# Substitutions in a nanobody designed against shikimate kinase

Target, bacterial shikimate kinase: MANLIVVCGPQAVGKMTVAESLRDKLKYNMMMNHDSIEVSDKIFGFNTPAQREFNSIFRINAFELAVKYNVDLIFTYVAALEMKEEIDYLKSLEVQFTTSGGNFYFIELSADLDTRLKRNLTPHRMKRKASKKDTKWSEENLLKDMQCHKLNTEDGEILFKNHLKIDNTNLYPDEVADIVIEKYKLTANQKEEKEYRYGVW

Starting nanobody, numbered sequentially along its chain: QLQLVESGGGLVQPGGSLRLSCEASGSGIRLGDVAWYRQAPGKQRELVAWITLMGRTIYADSVKGRFTISRDNAKNTVYLQMNSLRPEDTAIYYCAAIVTPLPRFAFHWGKGTPVTVSS

Predicted structure:
């Protein structure tokens, strides 16, 4: 039985830092939306047909393997909530995890634009996304996405069984994570410190 | 470019069966998750069935027990076997492949194949 926590919201809303706090508190594994993009960029170059195909295979298999091997997973995502296809894919994940005996949690973050613009430039975020393309692309993408897409639900709009909406404008990431954990009574995995088992590399 | 071609639609009497096919061709992109949607006149497009890359299946409640989605990855083809058809199953049926252009998931849609269930 595997849980999936999706931390969703616009760029620079704090998805990464909230997800990292949840990962550390719960001892869950984590996949950020850009993890597959960065790996495939290094191998195939940005926005090539090969990168796009690898990225598709990577993400889809990661979710299926998490279900198969009972891996609790945190995923960060910027959804275009006006697109039914995005909602339907996320609903497919809800079904996959719940029919396998786990749970699905959709954590929707919001914050005012001024706060998001400031967060986009913090040392922590820049350290985590310090690739040459990530710095330029990040601000342009933030502004363009909010103009082009619905990045948060409306008041009273609930899309999933376990859908929690948090305005984190005045909250630290650990406070957001604690709200999530308390709401759903989540318990930490009993995992020992991870042990490396590598041959020479 | 990836192209999805649906086939197998047509006119059928209530209680009859049809088998829809969705064949991928073009760019060499392998299919990941694939879904069948349908759209009846005057209604929104709705999910009918979903199959994951590894073969897990998801069905709309209205078709559970009557429809079966399957895939043949060697042929890059997905099927929808529709049994015990009813007039309310009348719609245009669309195949959709889930692709992940950066940074979001998206669908690539076929052109659709009409299905009419009537006496």
């Amino acid at each position: 039985m595997a849980n999936l926590i999706v931390v969703c919201g616009p760029q620079a809303v704090g998805k990464m830092t909230v997800a990292e706090s949840l990962r550390d508190k719960l001892k869950y594994n984590m996949m950020m939306n850009h993890d597959s993009i960065e790996v495939s960029d290094k191998i195939f170059g940005f926005n090539t047909p090969a990168q796009r195909e690898f990225n598709s295979i990577f993400r889809i298999n990661a979710f299926e393997l998490a279900v198969k091997y009972n891996v609790d997973l945190i995923f960060t995502y910027v959804a275009a909530l006006e697109m039914k296809e995005e909602i339907d894919y996320l609903k497919s994940l809800e079904v996959q995890f719940t029919t396998s005996g786990g749970n699905f949690y959709f954590i929707e973050l919001s914050a005012d634009l001024d706060t998001r613009l400031k967060r986009n430039l913090t040392p922590h975020r820049m350290k985590r996304k310090a690739s040459k393309k990530d710095t330029k692309w990040s601000e342009e993408n933030l502004l363009k996405d909010m103009q082009c897409h619905k990045l948060n639900t409306e008041d009273g709009e609930i899309l999933f069984k376990n859908h929690l909406k948090i305005d984190n404008t005045n909250l630290y990431p650990d406070e957001v994570a604690d709200i999530v954990i308390e709401k759903y009574k989540l318990t930490a995995n009993q995992k020992e410190e991870k042990e490396y088992r590598y041959g020479v590399w | 470019q990836l192209q999805l071609v649906e086939s197998g639609g047509g006119l059928v009497q209530p209680g009859g069966s049809l088998r829809l096919s969705c064949e991928a061709s073009g760019s060499g992109i392998r299919l990941g998750d694939v879904a069948w949607y349908r759209q009846a006149p005057g209604k929104q497009r709705e999910l009918v069935a979903w199959i994951t890359l590894m073969g897990r299946t998801i069905y709309a409640d209205s078709v559970k027990g009557r429809f079966t989605i399957s895939r043949d990855n060697a042929k890059n083809t997905v099927y929808l076997q529709m049994n015990s058809l009813r007039p309310e199953d009348t719609a245009i049926y669309y195949c959709a492949a889930i692709v992940t252009p950066l940074p979001r998931f998206a669908f690539h849609w076929g052109k659709g194949t009409p299905v009419t269930v009537s006496s």

All structures and binding outcomes here are computed predictions, not measurements.

## Round 1: p.Ile29Val

The CDR1 substitution p.Ile29Val leaves predicted binding about the same. Neither side chain makes lasting contact with the target. The nanobody shifts, gaining packing on target Ile57, Ile60 and Asn61 while losing contacts with Asp88 and Tyr89, changes that may offset each other. The starting design is kept.

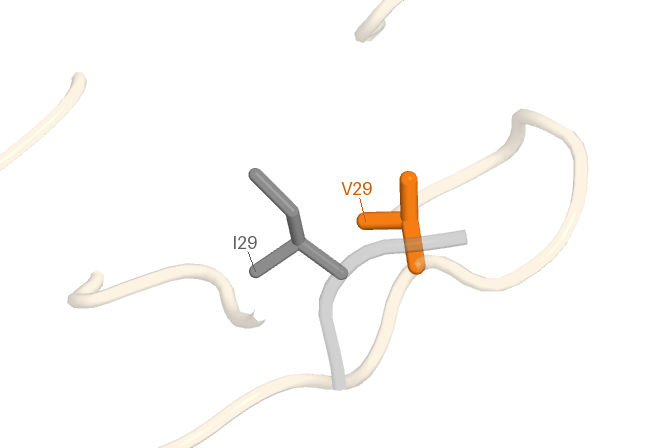
Binder p.Ile29Val, with the old binder overlaid on the new pose, the old side chain gray and the new one orange; target residues, blue in close-ups, are too distant to appear. These views use one predicted model apiece and draw its polar contacts as dashes; the text follows the consensus of the predictions, so the two can differ.

## Round 2: p.Arg56Asp/p.Ile98Glu

With p.Arg56Asp/p.Ile98Glu, the nanobody is predicted to bind far more weakly. In the starting design, binder Arg56 only grazes the target, while Ile98 rests against target Tyr89. The variant cannot be placed reliably and is discarded. Added carboxylates may suit this acidic surface poorly, but their effects cannot be separated.

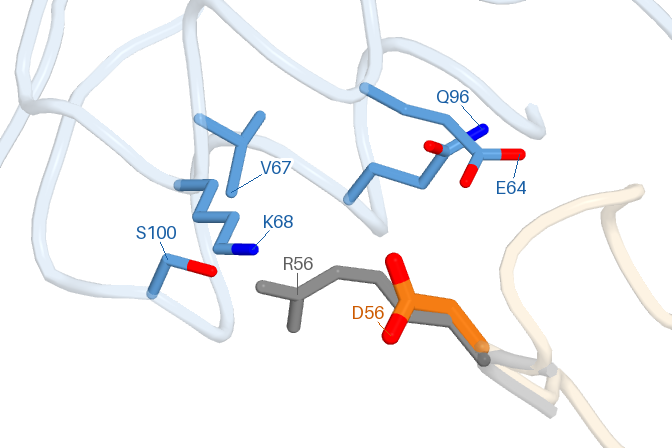
Binder p.Arg56Asp, overlaid on the earlier pose, with target Glu64, Val67, Lys68, Gln96 and Ser100.

## Round 3: p.Trp50Lys/p.Ile58Leu/p.Phe105Arg

The combination p.Trp50Lys/p.Ile58Leu/p.Phe105Arg is predicted to diminish binding greatly. Originally, binder Trp50 and Phe105 both meet target Tyr89, and binder Ile58 lies against target Ser92 and Val95. Exchanging aromatic rings for charges plausibly spoils this packing, although no dependable model of the new complex emerges. The starting design stands.

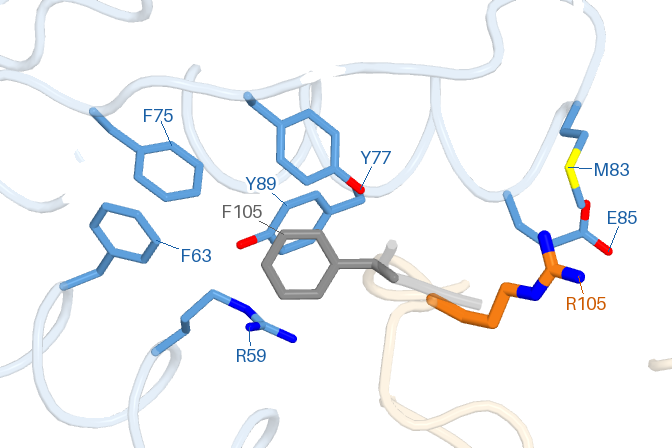
Binder p.Phe105Arg with target residues including Arg59, Phe75, Tyr77 and Tyr89.

## Round 4: p.Phe105Val

Predicted binding is improved by p.Phe105Val, which gives the best design so far. In CDR3, Phe105 lies against target Arg59, Phe75, Tyr77 and Tyr89. Valine preserves the backbone hydrogen bond to Tyr77 and packs against Glu86 and Tyr89, while binder Leu53 gains contact with target Ile60. A compact nonpolar side chain may let the surrounding loops settle better.

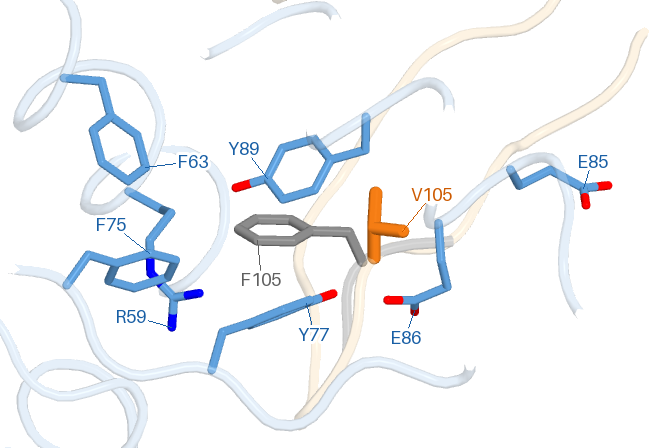
Binder p.Phe105Val with target residues including Arg59, Tyr77, Glu86 and Tyr89.

## Round 5: p.Thr100Leu/p.Pro101Asn/p.Val105Pro

Together, p.Thr100Leu/p.Pro101Asn/p.Val105Pro sharply reduce predicted binding. Binder Leu100 adds packing on target Ser56 and Ile60, but positions 100 and 101 lose their backbone hydrogen bonds to target Asn55. Binder Pro105, which has no amide hydrogen, loses the bond to target Tyr77. These losses may outweigh the new packing in this combination, which is set aside.

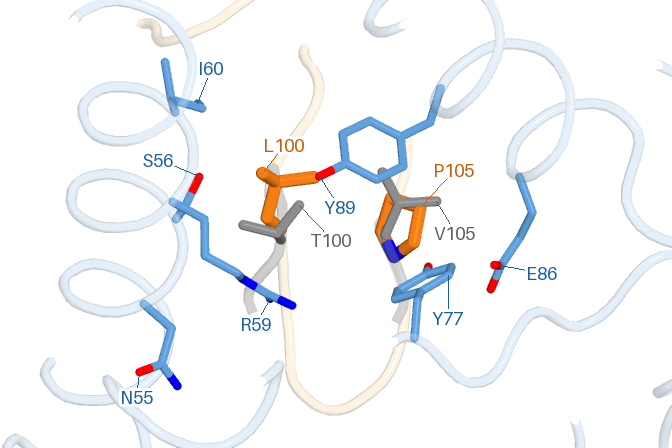
Binder p.Thr100Leu/p.Val105Pro with target residues including Asn55, Ser56, Ile60 and Tyr77.

## Round 6: p.Phe107Met

The p.Phe107Met variant is predicted to bind more weakly, so Phe107 stays. Where phenylalanine rests on target Glu85, methionine forms a main-chain hydrogen bond with it and reaches Asp88, Tyr89 and Ser92. However, the nanobody moves, and its Tyr37 and Trp50 lose their contacts with target Asp88. The local gain seems to carry a greater cost elsewhere.

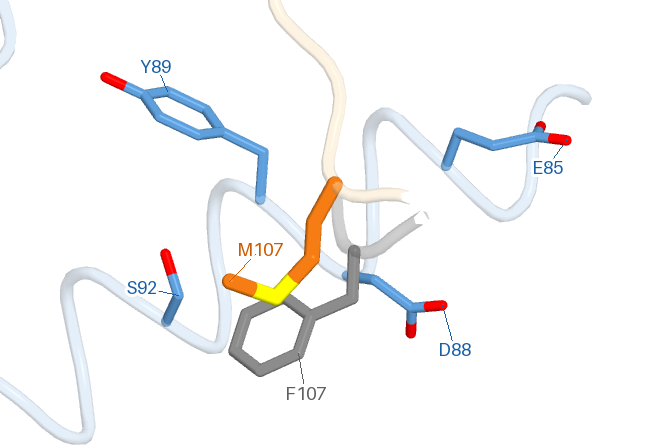
Binder p.Phe107Met, with the old binder overlaid on the new pose, beside target Glu85, Asp88, Tyr89 and Ser92.

## Round 7: p.Ile29Phe/p.Leu53Lys

The pair p.Ile29Phe/p.Leu53Lys is predicted to diminish binding and is not retained. Binder position 29 touches target Glu53 with either side chain. Binder Lys53 keeps leucine's contact with target Ile60 and adds Glu64, though without a salt bridge. Farther away, binder Leu102 leaves target Asn47 and Gln51. The local contacts do not explain the decline.

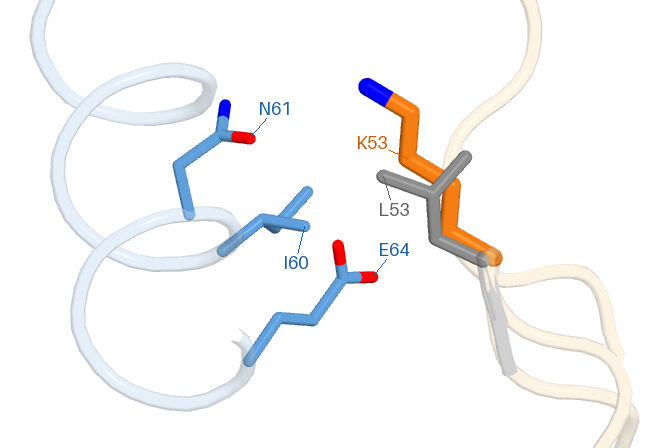
Binder p.Leu53Lys with target Ile60, Asn61 and Glu64.

## Round 8: p.Leu53His/p.Arg56Leu/p.Ile98Asn

Predicted binding is greatly reduced by p.Leu53His/p.Arg56Leu/p.Ile98Asn. Binder His53 adds contact with target Glu64, and binder Leu56 exchanges arginine's hydrogen bond to target Ser100 for packing on Val95 and Thr99. In CDR3, Asn98 engages target Ser56 and Tyr89 as binder Thr100 loses contacts with them. The new interactions may be poor replacements, but no substitution is isolated, and none is kept.

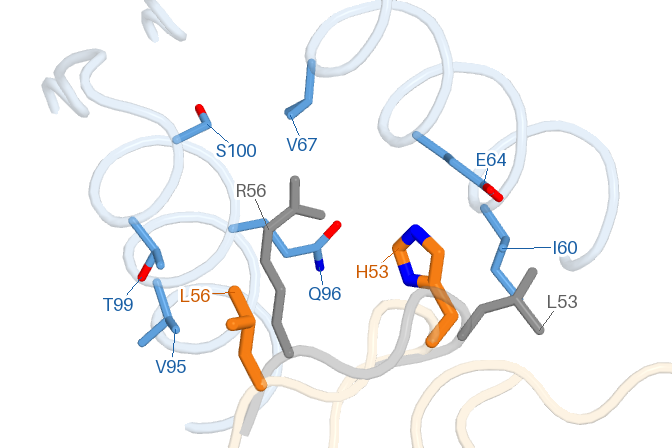
Binder p.Leu53His/p.Arg56Leu with target residues including Ile60, Glu64, Val95, Thr99 and Ser100.

## Round 9: p.Trp50His

On its own, p.Trp50His is predicted to diminish binding severely. Binder Trp50 spans Asp88, Tyr89 and Ser92 on a target helix, whereas the histidine variant finds no reliable placement. The smaller, more polar imidazole probably cannot replace the broad indole surface. Tryptophan is retained.

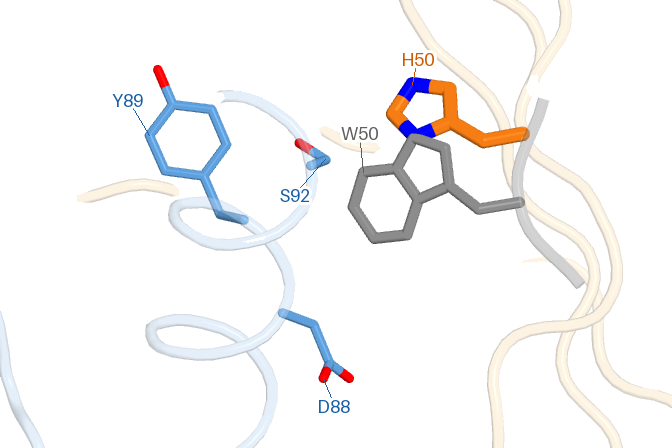
Binder p.Trp50His with target Asp88, Tyr89 and Ser92.

## Round 10: p.Asp33Asn/p.Pro101Gln/p.Phe107His

A nanobody carrying p.Asp33Asn/p.Pro101Gln/p.Phe107His is predicted to bind more weakly. Its Asn33 gains packing on target Ile60, and its His107 still meets target Glu85. Binder Gln101, however, gives up proline's contacts with target Arg52 and Asn55, and neighboring Thr100 also loses its bond to Asn55. Loosening of CDR3 may contribute, and the set is dropped.

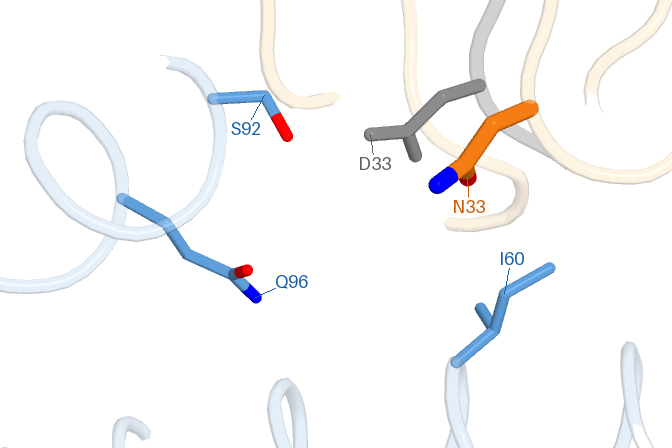
Binder p.Asp33Asn with target Ile60, Ser92 and Gln96.

## Round 11: p.Pro101Asn/p.Val105Pro/p.Phe107Met

The set p.Pro101Asn/p.Val105Pro/p.Phe107Met is predicted to boost binding, yielding the best design so far. Binder Asn101 only brushes the target. Binder Pro105 loses valine's hydrogen bond but nestles against target Arg59, Tyr77 and Tyr89, while binder Met107 bonds to the backbone of target Glu85 and lies along Asp88, Tyr89 and Ser92. The nanobody repositions, bringing its framework Leu47 onto target Val95 and Thr99.

Each substitution accompanies reduced predicted binding in round 5 or 6. Their value therefore appears to depend on context, perhaps because together they suit the new orientation.

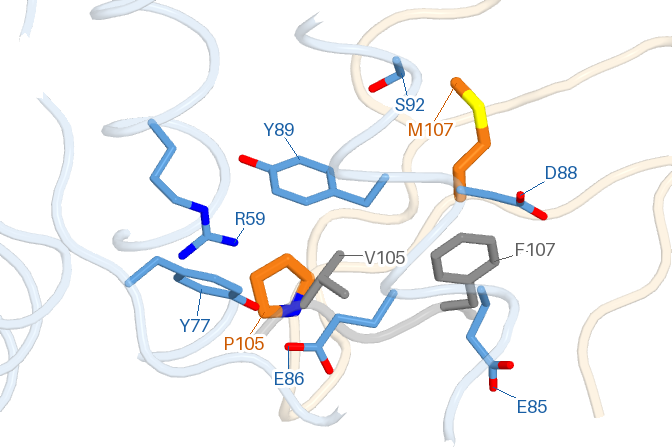
Binder p.Val105Pro/p.Phe107Met with target residues including Arg59, Tyr77, Glu85, Asp88 and Tyr89.

## Round 12: p.Arg104Asp

With p.Arg104Asp, predicted binding falls steeply. Binder Arg104 forms a salt bridge with target Glu86, hydrogen-bonds to the Val78 backbone and lies against Ala80 and Met83. Aspartate loses all of these and puts a negative charge near Glu86. Repulsion and shorter reach are the likely causes, and arginine stays.

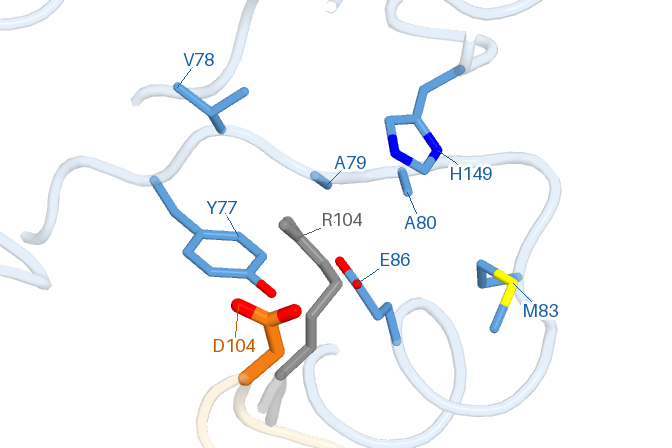
Binder p.Arg104Asp with target residues including Val78, Ala80, Met83 and Glu86.

## Round 13: p.Ile58Tyr/p.Val99Gly

The p.Ile58Tyr/p.Val99Gly variant is predicted to bind more tightly and becomes the best design so far. Binder Tyr58 packs against target Thr99, which isoleucine hardly reaches, while binder Gly99, like valine, only skims the surface. Binder Trp50 gains a hydrogen bond to target Thr99, and binder Thr100 meets target Ile57. The larger ring, the more flexible backbone or both could be responsible.

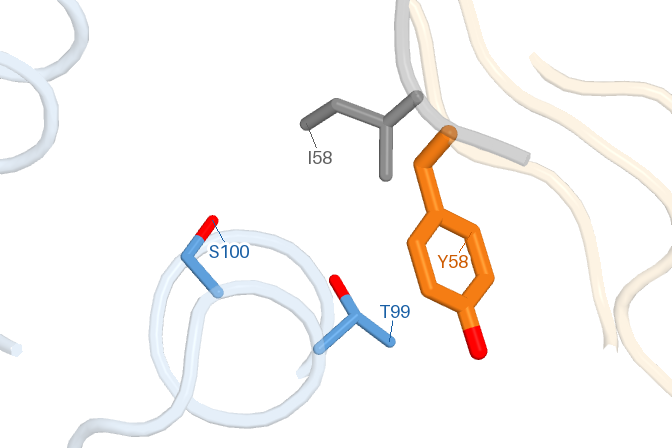
Binder p.Ile58Tyr with target Thr99 and Ser100.

## Round 14: p.His108Tyr

Predicted binding is essentially unchanged by p.His108Tyr. Either ring rests against target Glu85, suggesting that tyrosine's extra size and hydroxyl add little here. The binder keeps His108.

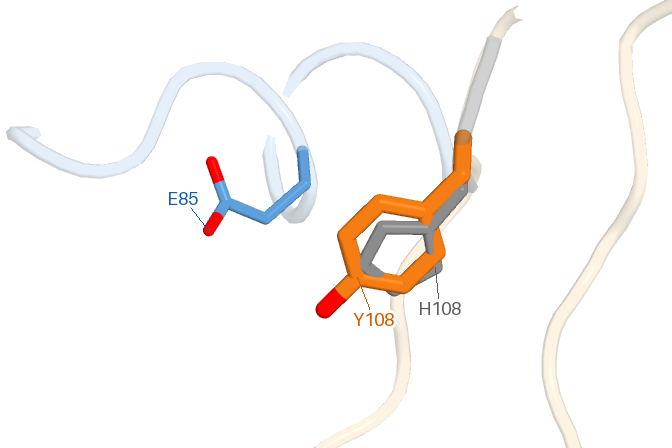
Binder p.His108Tyr with target Glu85.

## Round 15: p.Trp50Gln/p.Ile98Leu/p.Thr100Arg

Introducing p.Trp50Gln/p.Ile98Leu/p.Thr100Arg reduces predicted binding. Binder Gln50 preserves the hydrogen bond to target Thr99, and binder Leu98 still touches target Ile60 and Tyr89. Binder Arg100 even adds a salt bridge to target Glu53, although binder His108 loses target Glu85. These contacts offer no clear explanation, and the substitutions are not carried forward.

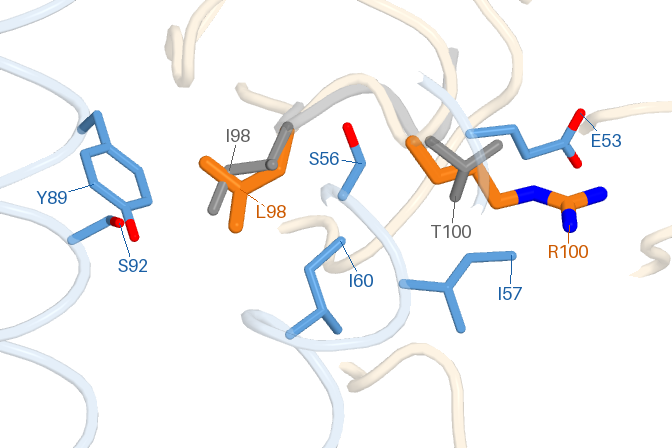
Binder p.Ile98Leu/p.Thr100Arg with target residues including Glu53, Ile57, Ile60 and Tyr89.

## Round 16: p.Arg56His/p.Pro105Arg

The pair p.Arg56His/p.Pro105Arg is predicted to diminish binding drastically and is discarded. Beforehand, binder Arg56 forms a salt bridge with target Glu64, and binder Pro105 fits against target Arg59, Tyr77 and Tyr89. The variant has no trustworthy pose. Histidine may forfeit the salt bridge, and arginine at 105 may crowd its site or repel Arg59.

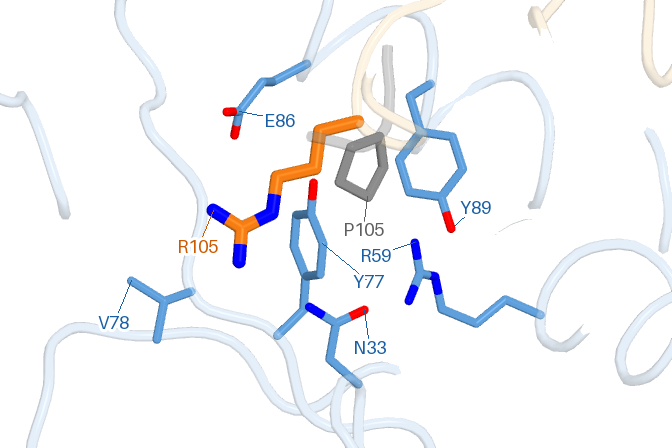
Binder p.Pro105Arg with target residues including Arg59, Tyr77, Glu86 and Tyr89.

## Round 17: p.Arg56Leu

With p.Arg56Leu alone, the nanobody is predicted to bind more weakly. Leucine touches target Glu64 and Lys68 but cannot reproduce the salt bridge to Glu64. Binder Trp50 and Tyr58 also trade target Thr99 for other partners. The charge pair may help hold CDR2 in place, and Arg56 is kept.

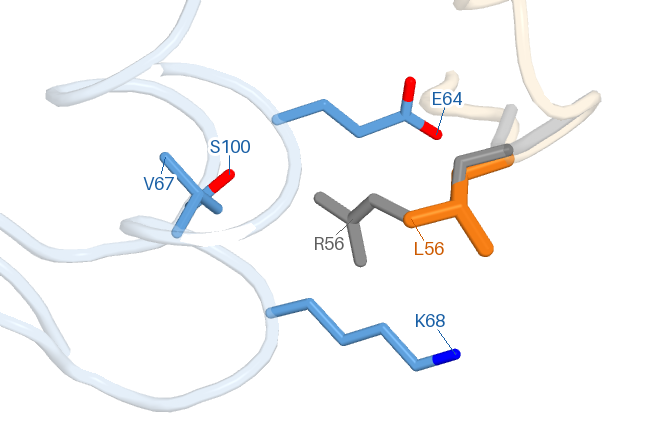
Binder p.Arg56Leu with target Glu64, Val67, Lys68 and Ser100.

## Round 18: p.Met54Leu/p.Tyr58Ile/p.Met107Phe

After p.Met54Leu/p.Tyr58Ile/p.Met107Phe, predicted binding is much reduced. Binder Leu54 maintains contact with target Glu64, but the nanobody shifts, and its position 58 moves from target Thr99 to Ser92 and Val95. Binder Phe107 rests on target Glu85 without methionine's backbone bond or its packing on Asp88 and Ser92. The two reversions probably undo a favorable arrangement, though an effect of Leu54 cannot be excluded. None is adopted.

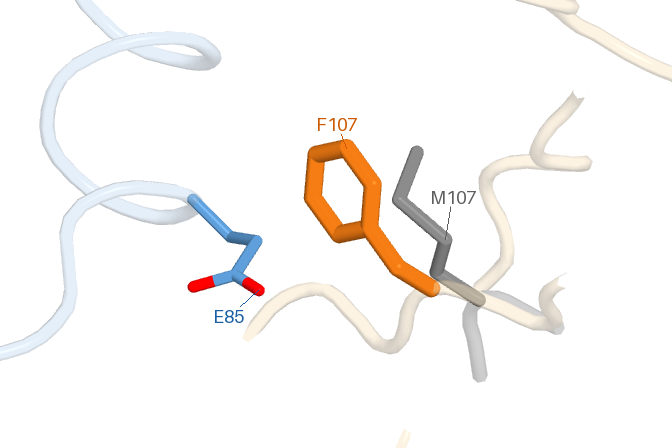
Binder p.Met107Phe, with the old binder overlaid on the new pose, beside target Glu85.

## The final design and what the predictions favor

The best design overall comes from round 13 and is predicted to bind far more tightly than the start, with a confidently modelled interface. It carries p.Ile58Tyr/p.Val99Gly/p.Pro101Asn/p.Phe105Pro/p.Phe107Met.

Final nanobody: QLQLVESGGGLVQPGGSLRLSCEASGSGIRLGDVAWYRQAPGKQRELVAWITLMGRTYYADSVKGRFTISRDNAKNTVYLQMNSLRPEDTAIYYCAAIGTNLPRPAMHWGKGTPVTVSS

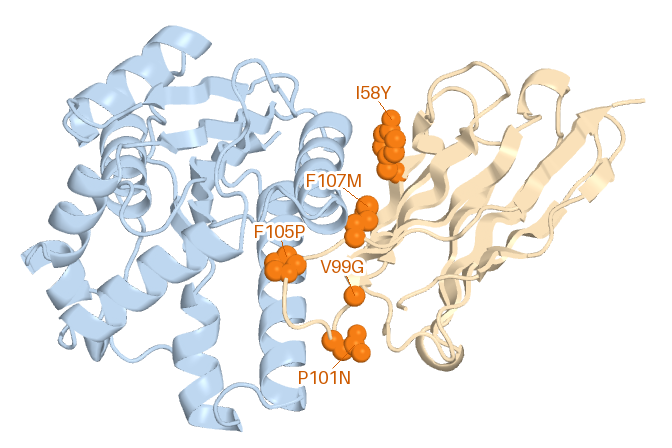
The final complex, with the target pale blue, the binder pale orange and side chains that differ from the start as orange spheres.

The predictions favor long, positively charged side chains at binder positions 104 and 56, where arginines pair with target Glu86 and Glu64, respectively. Single substitutions support both, most strongly Arg104. Adding a salt bridge is no guarantee, however, as the variant with binder Arg100 shows.

At binder position 105, they favor a compact nonpolar residue against target Tyr77 and Tyr89: valine, or proline when accompanied by Asn101 and Met107. In that combination, the flexible methionine follows the target helix from Glu85 to Ser92. Binder Leu53 and Ile98 supply aliphatic packing around target Ile60. Large aromatics are favored at binder positions 50 and 58, facing target Thr99, although the evidence for Tyr58 comes only from combined substitutions. Binder positions 29 and 108 tolerate the conservative changes tried.

The changes to avoid are aspartate at binder position 104, leucine at 56, histidine at 50, and methionine at 107 without its partners. Arginine at 105 and acidic residues at 56 and 98 also appear unfavorable, though they are tested only alongside other substitutions.